The binder covers a surface of a universal stress protein that is built around an exposed beta strand near the target's C-terminus. Neighboring helices and loops flank this strand with aliphatic and aromatic side chains, interspersed with charged ones. The binder is an 81-residue miniprotein that lays its fifth strand alongside the target strand, while its first helix and the following loop rest on an adjacent patch.

Target sequence: MKILLAVDDSPFSKHMLAYLAAHAEWFNPANDYTVLHCITPLPNGLAPLLDAAQTRAREEAEAQAVFAPLRVFLERHQIKPSFVHEVGHPASAITGLAQRGGFDLVMVGSRGHGALGSLVLGSTATKVLALSKVPVLIIRHDERHASARV

Starting binder sequence: GLSRRQVRELKAFIERLFPGRSIEVSYDPDTNDLIVEMITAEGVPIPVESEVTPEKIGVVFPIPEKDDSGRYVILELLVPQ

Here is the predicted structure of the unmutated complex.
């Protein structure tokens, strides 16, 4: 499969990748993985403080800070993805790359309860689901037991 | 509602996503009910929460595994229509 892994520096991205690495029977290391990090543009009030070269250097530094530990972890688990960063809004960047890149699946880590989430309105995962033309797998962690199964 | 082709494609996609797990998918077009079951190694069907809307098919897999922090993992698959 061609799989897009949307990541940031949050624990949810780390938990997603840990789950993926622990389940090689499902997430085969031979799949075509791309790790995407989306960098939020500077607010308009701050944009005049940096020139184009300084802006690009900041973006590259943020991307490498996110990617460096993930590269080490994933390579330890025999996963050698492509690493990509984009500047913009995360949901648009994720869904746009997933579609134009011909991905089979988007994976995201997320917080919270409920697949159809009254408590997670406005999250990147929610916006990706509204915009995506590609199946999305959300990996969530919950310490509470599920309600009784029927 | 879902066509017979969409039901087959959903089943095939879930089986591709979880190799080595048996997945049963059925759809009742009269009620718009999608039933997804994951079969354990012991042969016991575990019902999987599912929802069909005009925009998407949602499936929630309650994996009976804990992560390193002792939390249950929930996998939520959403397939655009």
């Amino acid at each position: 499969m061609k799989i897009l892994l949307a990541v940031d520096d949050s624990p949810f991205s780390k938990h997603m990748l840990a789950y993926l690495a622990a389940h090689a029977e499902w997430f085969n290391p031979a799949n075509d993985y791309t790790v995407l990090h989306c960098i939020t543009p500077l607010p308009n009030g701050l944009a005049p403080l940096l020139d184009a070269a300084q802006t690009r250097a900041r973006e590259e530094a943020e991307a490498q800070a996110v990617f460096a530990p993930l590269r080490v972890f994933l390579e330890r688990h025999q996963i050698k993805p492509s690493f990509v960063h984009e500047v913009g809004h995360p949901a648009s960047a994720i869904t746009g790359l997933a579609q134009r890149g011909g991905f089979d699946l988007v994976m995201v880590g997320s917080r919270g309860h409920g697949a159809l989430g009254s408590l997670v309105l406005g999250s990147t995962a929610t916006k990706v689901l509204a915009l995506s033309k590609v199946p999305v797998l959300i990996i969530r962690h919950d310490e509470r037991h599920a309600s009784a199964r029927v | 509602g879902l066509s017979r082709r969409q039901v087959r494609e959903l089943k095939a996609f879930i089986e591709r996503l979880f190799p080595g797990r048996s997945i049963e998918v059925s759809y009742d077009p009269d009620t718009n009910d999608l039933i997804v079951e994951m079969i354990t190694a012991e042969g016991v069907p575990i019902p999987v929460e599912s929802e069909v809307t005009p925009e998407k098919i949602g499936v929630v897999f309650p994996i009976p595994e804990k992560d390193d922090s002792g939390r249950y993992v929930i996998l939520e698959l959403l397939v655009p229509q």

Every structure and binding effect described here is a computer prediction, and none is measured. Each candidate carries mutations in the binder and is compared with the current lead, the best design up to that point.

## Candidate 1: p.Glu76Ile

The mutation p.Glu76Ile, in the binder's fifth strand, is strongly disfavored by the calculation. Glu76 holds the target in two ways, through a backbone hydrogen bond to Ile138 and a salt bridge to Arg140. Isoleucine makes neither and only grazes target Val136 and Leu137, while contacts with target His141 and His145 also disappear. The disturbance seems to spread along the strand pairing, and the starting design remains the current lead.

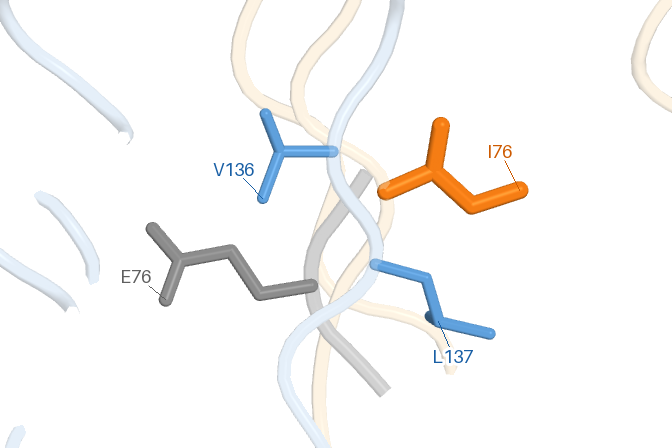
Binder p.Glu76Ile near target Val136 and Leu137, with the old binder laid onto the new pose, the old side chain gray, the new one orange and target residues blue. Only one of the repeated predictions is pictured each time, with dashes for its possible hydrogen bonds; the text counts only contacts that most of the models share.

## Candidate 2: p.Arg71Asn

With p.Arg71Asn, in the loop before the fifth strand, the candidate matches the current lead in silico and is not kept. Arginine rests against target His141 and Glu143, whereas the shorter, neutral asparagine reaches only His141. The Glu143 contact appears dispensable.

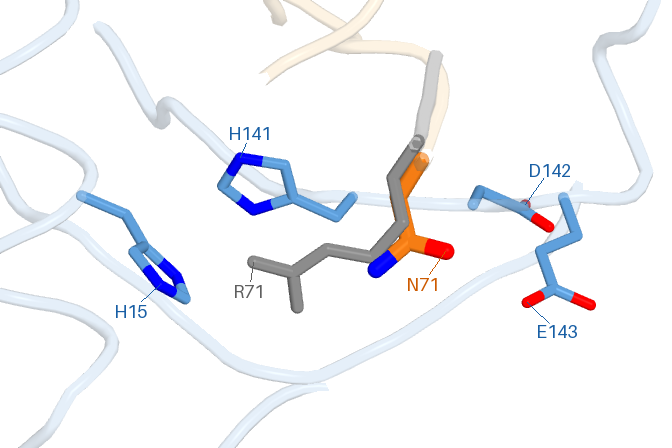
Binder p.Arg71Asn beside target His15, His141, Asp142 and Glu143.

## Candidate 3: p.Arg16Lys and p.Ile63Val

Combining p.Arg16Lys in the first helix with p.Ile63Val in the fourth strand makes no appreciable difference to the calculation, so neither is carried forward. Lysine still touches target Met1 but lacks arginine's salt bridge to target Asp104. Binder Ile63 only brushes target Tyr19 and Trp26, while valine settles against Tyr19. The two effects may each be small, or they may cancel.

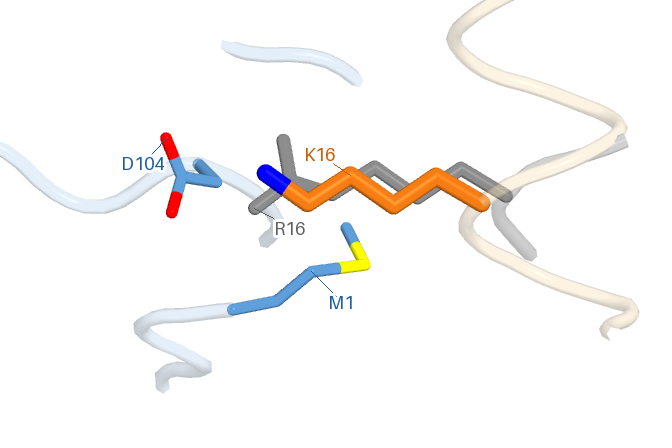
Binder p.Arg16Lys with target Met1 and Asp104.

## Candidate 4: p.Glu76Trp

The p.Glu76Trp candidate underperforms the current lead in silico by a wide margin. Tryptophan finds hydrophobic partners in target Leu116 and Leu129, but the salt bridge to Arg140 is gone, and the backbone hydrogen bond moves from target Ile138 to Val136. Binder Asp67 also lets go of target His141. A change of backbone partner suggests that the strand has slipped out of register, at a cost the new packing does not repay.

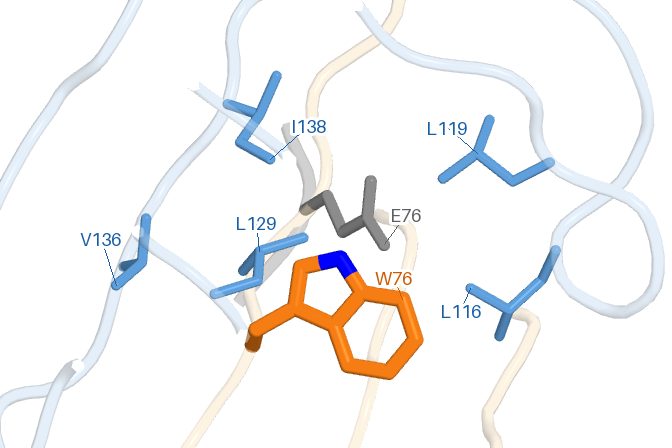
Binder p.Glu76Trp among target Leu116, Leu129, Val136 and Ile138, with the old binder laid onto the new pose.

## Candidate 5: p.Asp67Glu and p.Glu76Thr

The calculation heavily disfavors the pairing of p.Asp67Glu, in a loop, with p.Glu76Thr. In the current lead, Asp67 hydrogen-bonds to target His141, and Glu76 engages target Ile138 and Arg140. The variant cannot be placed reliably on the target, so there are no new contacts to interpret, and neither mutation can be blamed alone.

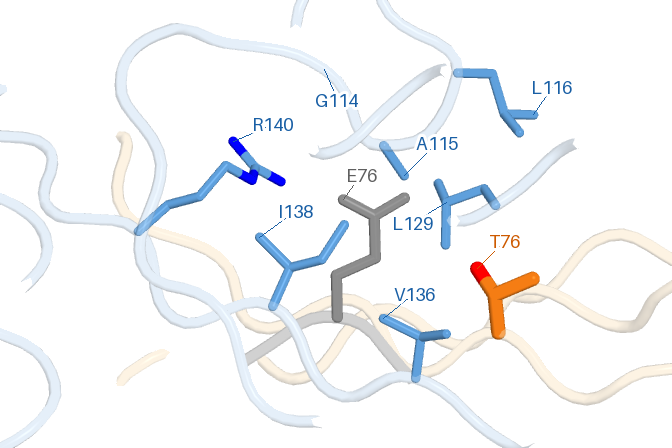
Binder p.Glu76Thr near target Leu116, Ile138 and Arg140, with the variant laid onto the earlier design's pose.

## Candidate 6: p.Val73Thr and p.Leu78Val

Carrying p.Val73Thr and p.Leu78Val, both in the fifth strand, this candidate outperforms the starting design in silico and becomes the current lead. Threonine resembles valine in shape but has a hydroxyl group. It preserves the contact with target Tyr19 and adds packing and a hydrogen bond with target His15. Val78, like the leucine before it, touches target Leu129 and pairs with the backbone of Val136.

Elsewhere, binder Glu51 gains a hydrogen bond to the backbone of target Gly117, and binder Asp67 loses its packing against target His141. Both new residues are beta-branched, a shape that suits strands. The gain could come from the added polar contacts or from valine's greater strand preference over leucine, and this candidate cannot separate the two.

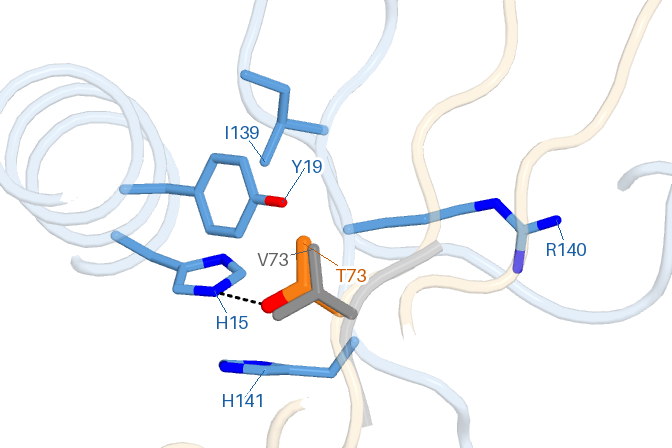
Binder p.Val73Thr with target His15, Tyr19 and Ile139 through His141.

## Candidate 7: p.Ile74Val

The calculation favors p.Ile74Val, also in the fifth strand, and the mutation joins the current lead. Valine is one carbon smaller but does the same work, bonding to the backbone of target Arg140 and lying against Arg140 and Asp142. Binder Glu51 loses its bond to target Gly117, and binder Arg71 parts from target Ala146. These contacts do not explain the improvement.

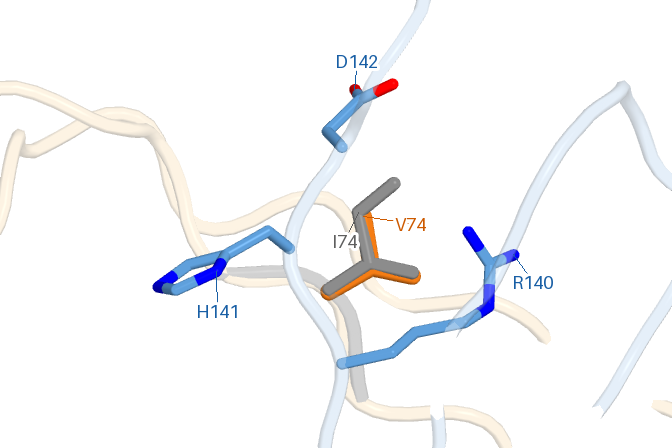
Binder p.Ile74Val alongside target Arg140, His141 and Asp142.

## Candidate 8: p.Arg16Ile and p.Glu51Trp

A candidate with p.Arg16Ile in the first helix and p.Glu51Trp in the third strand underperforms the current lead in silico. Ile16 stays against target Met1 but cannot form a salt bridge with target Asp104. Glu51 skims target Leu116 and Gly117, whereas tryptophan finds no lasting partner. New contacts elsewhere, with target Tyr19, Leu129 and Leu137, do not make up the difference. Replacing charged surface residues with hydrophobic ones may be costly, although each mutation's share is unknown.

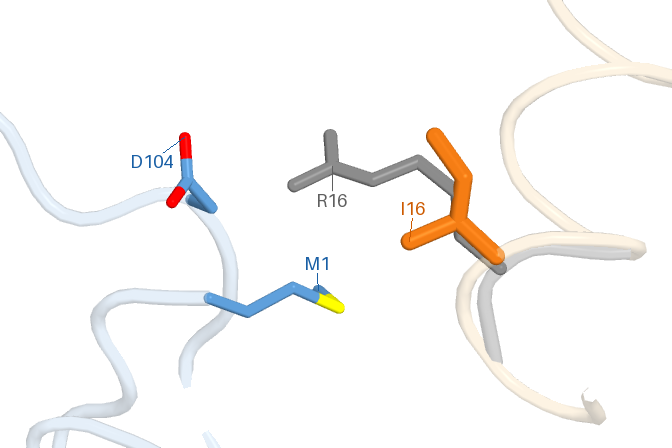
Binder p.Arg16Ile with target Met1 and Asp104.

## Candidate 9: p.Glu49Met

The third-strand mutation p.Glu49Met leaves the computed ranking about where it is and is not retained. Glutamate forms a salt bridge with target Arg144, which methionine exchanges for a glancing contact with target Leu116. That charge pair apparently adds little, as is common for salt bridges exposed to water.

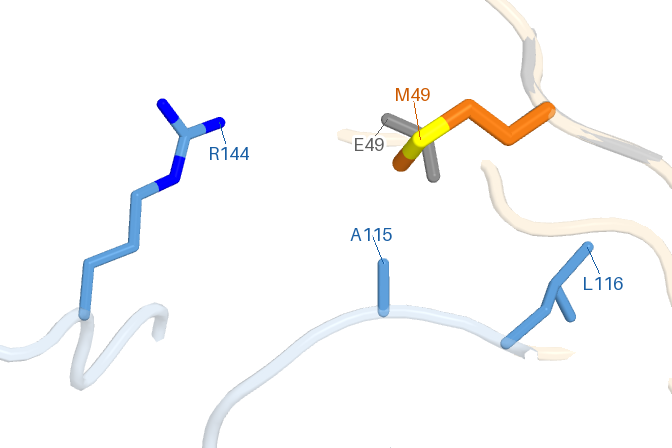
Binder p.Glu49Met near target Ala115, Leu116 and Arg144.

## Candidate 10: p.Leu17Phe

In the first helix, p.Leu17Phe is disfavored by the calculation. Leucine sits against Leu137 on the target strand. Phenylalanine meets target Met1 and Leu105 instead, and neighboring binder Arg16 loses its salt bridge to target Asp104. Both side chains are hydrophobic, so the likely problem is shape: the larger, flat ring may not fit where leucine does.

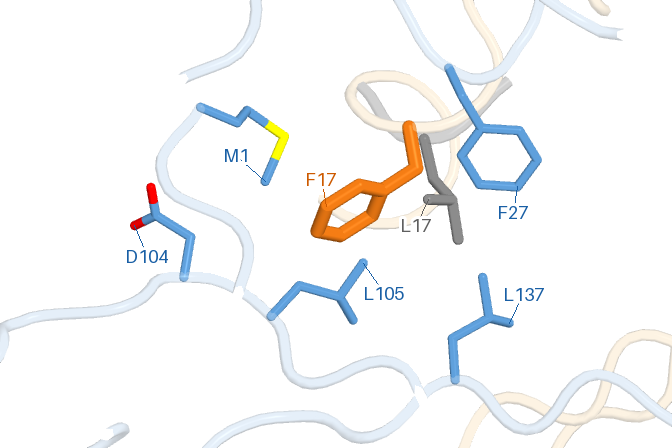
Binder p.Leu17Phe among target Met1, Phe27, Asp104, Leu105 and Leu137.

## Candidate 11: p.Asp68Gly

With p.Asp68Gly, in the loop before the fifth strand, the candidate outperforms the current lead in silico and takes its place. Neither residue has a steady contact with the target. The binder even gives up the salt bridge from Arg16 to target Asp104, along with hydrogen bonds from Asp67 and Arg71 to target His141, so contacts do not account for the gain. Glycine can adopt backbone angles that other residues find difficult, which might relax the loop.

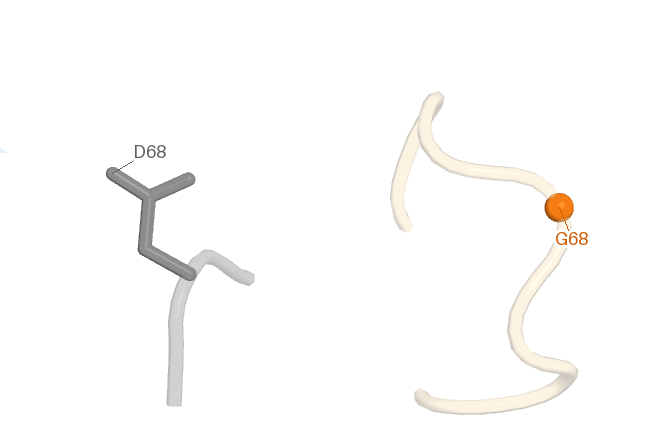
Binder p.Asp68Gly, with the old binder laid onto the new pose and no target residue close enough to draw.

## Candidate 12: p.Val74Ile

The reversion p.Val74Ile performs on a par with the current lead in silico, so Val74 stays. Isoleucine maintains the backbone bond and packing with target Arg140 and also reaches Asp142. Binder Tyr72 gains a backbone bond to that aspartate, while binder Glu49 leaves target Leu116. Valine's earlier advantage seems to depend on the surrounding sequence, which now includes Gly68.

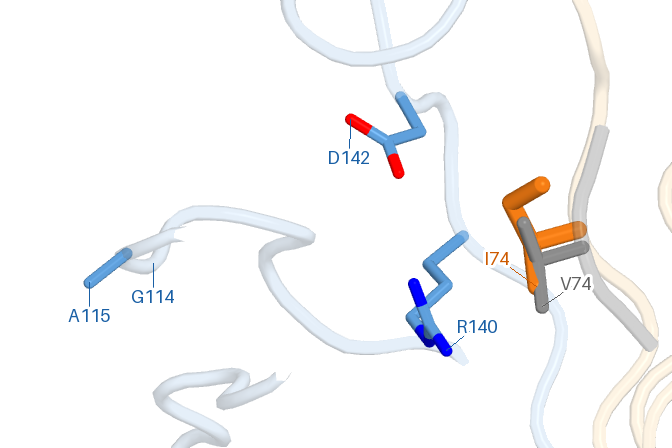
Binder p.Val74Ile near target Gly114, Ala115, Arg140 and Asp142.

## Candidate 13: p.Leu75Pro

Placing p.Leu75Pro in the middle of the fifth strand makes the design underperform severely in silico. Leucine nestles against target Tyr19 and Ile139, whereas the proline variant yields no trustworthy bound arrangement. Proline lacks an amide hydrogen and constrains the backbone, so it probably distorts the pairing strand as well as removing leucine's hydrophobic contacts.

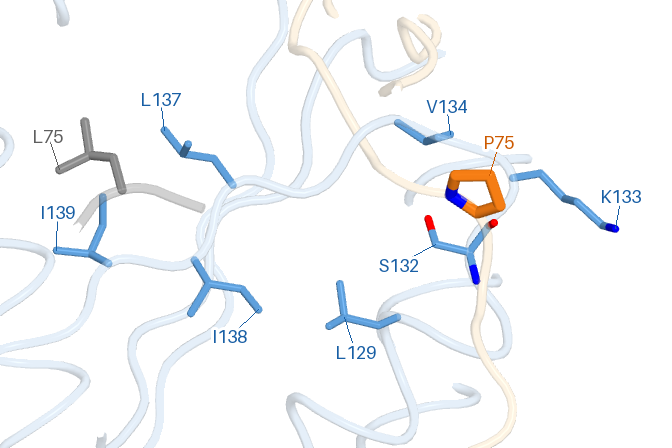
Binder p.Leu75Pro near target Leu129 and Leu137 through Ile139, with the variant laid onto the earlier design's pose.

## Candidate 14: p.Gly58Lys and p.Arg71Asp

The calculation is indifferent to p.Gly58Lys in the fourth strand combined with the loop mutation p.Arg71Asp, and the current lead stands. Binder position 58 has no steady target partner with either residue. Arg71 has none in the current lead either, while aspartate hydrogen-bonds to target His141 and the backbone of Arg144 and touches Glu143. Other binder residues gain contacts with target His15, Trp26 and Asp142 and lose one with Leu116. A busier interface does not necessarily mean stronger predicted binding.

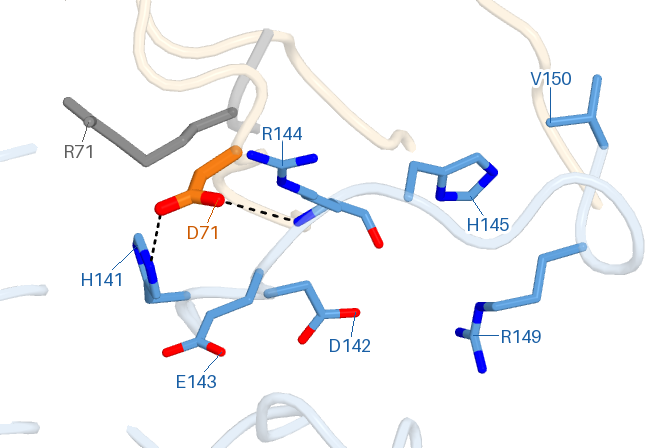
Binder p.Arg71Asp beside target His141 through His145.

## Candidate 15: p.Phe18Leu and p.Gly70Ser

Two loop mutations, p.Phe18Leu and p.Gly70Ser, are together sharply disfavored by the calculation. Leucine, like phenylalanine, touches target Trp26, but it offers no aromatic ring. Serine loses glycine's faint contact with target His145, and binder Glu49 separates from target Leu116. Poorer packing against the tryptophan and strain in a loop deprived of a glycine are both plausible causes, and neither is isolated here.

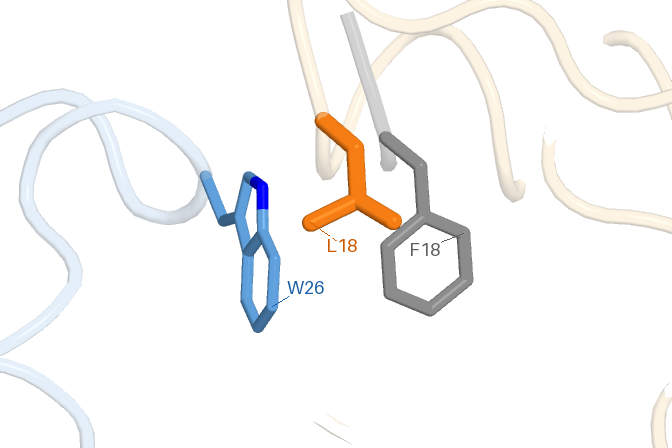
Binder p.Phe18Leu against target Trp26.

## Candidate 16: p.Pro19Trp

The p.Pro19Trp candidate, altered in the loop after the first helix, comes out level with the current lead in silico and is set aside. Proline touches only target Trp26. Tryptophan spreads across target Trp26 through Pro29 and forms hydrogen bonds with the backbones of Ala24 and Trp26. Binder Leu17 and Phe18 also reach target Phe27, and binder Met38 reaches target Trp26. Losing proline's rigidity may offset these gains.

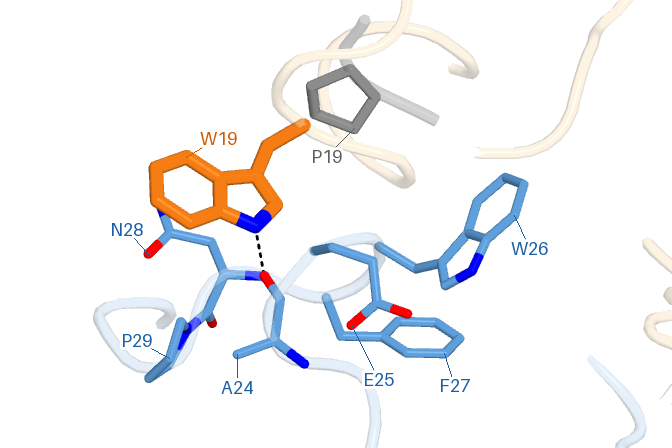
Binder p.Pro19Trp along target Ala24 through Pro29.

## Candidate 17: p.Arg21Met

In the same loop, p.Arg21Met is neither favored nor disfavored by the calculation, and Arg21 is retained. Both side chains lean on target Trp26, which suggests that a long, flexible chain is enough here, with or without a positive charge.

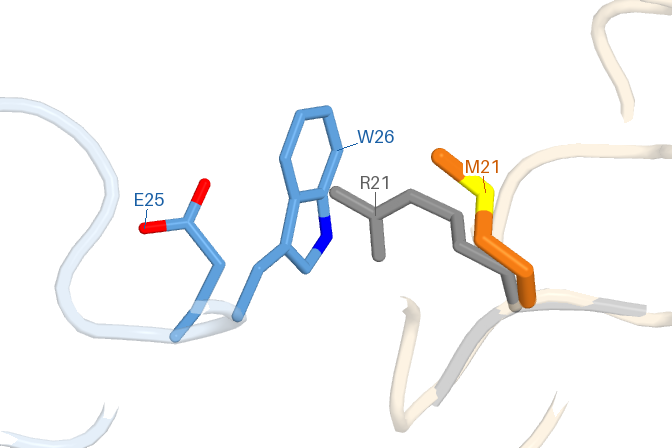
Binder p.Arg21Met beside target Glu25 and Trp26.

## Candidate 18: p.Glu76Ile

Applied to the current lead, p.Glu76Ile gives essentially the same result in silico as glutamate and is not adopted. The salt bridge to target Arg140 is lost, but this time isoleucine keeps the backbone bond to target Ile138 and fits against Leu119 and Ile138. Binder Tyr72 also gains a backbone bond to target Asp142. The contrast with candidate 1 suggests that preserving the strand pairing matters more than the charge itself, and that the intervening mutations help hold the strand in place.

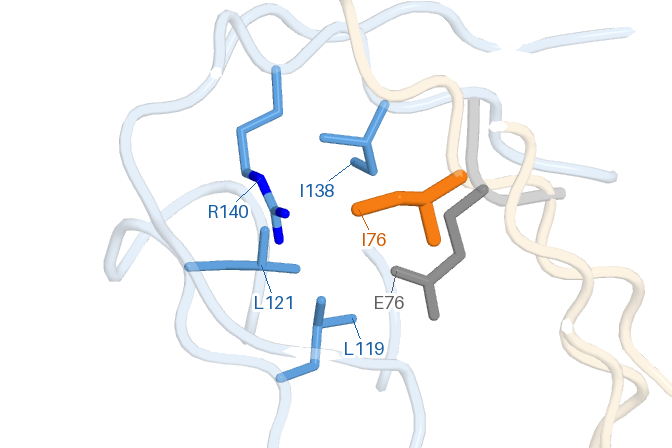
Binder p.Glu76Ile among target Leu119, Leu121, Ile138 and Arg140.

## The resulting design and the target's preferences

The best design of the series is candidate 11, which carries p.Asp68Gly, p.Val73Thr, p.Ile74Val and p.Leu78Val. It far outperforms the starting design in silico, and its interface is predicted with confidence.

Final binder sequence: GLSRRQVRELKAFIERLFPGRSIEVSYDPDTNDLIVEMITAEGVPIPVESEVTPEKIGVVFPIPEKDGSGRYTVLELVVPQ

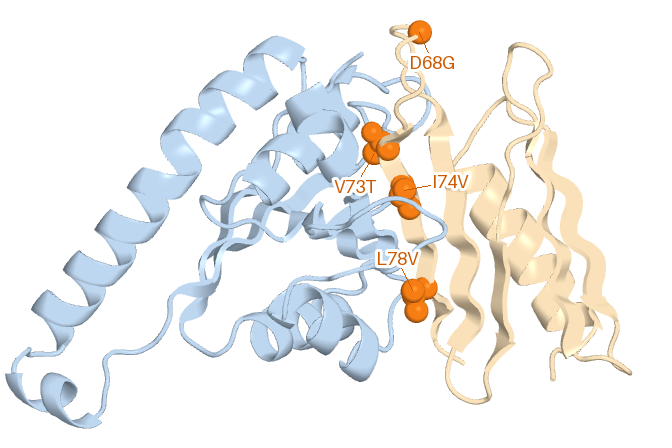
The whole final complex, with the target pale blue, the binder pale orange and the side chains that differ from the start shown as orange spheres.

Above all, the predictions favor a binder strand held in register, with positions 74, 76 and 78 bonded to the backbones of target Arg140, Ile138 and Val136. Valine and isoleucine both serve at 74 in the final context, and Thr73 and Val78 are favored as a pair. Binder Leu75 supplies an aliphatic side chain for target Tyr19 and Ile139, while binder Val79 and Pro80 cover the area around target Pro135. Glutamate, paired with target Arg140, is the dependable choice at 76, where isoleucine is tolerated only in the design that keeps the backbone pairing.

Beside the strand, the modelled interface is largely hydrophobic. Binder Phe13 covers target Met1, Leu105 and Pro135, and leucine is preferred to phenylalanine at 17, against target Leu137. Binder Phe18, Pro19 and Arg21 gather around target Trp26, with room for substitution at 19 and 21. Glycine is favored at 68, and Phe18 and Gly70 are best retained, since replacing them together is costly.

The predictions argue against proline in the middle of the pairing strand, bulky residues that shift its register, and the combination of hydrophobic replacements at 16 and 51. They give little reward for extra contacts around the rim, so the strand pairing and the packing beside it come first.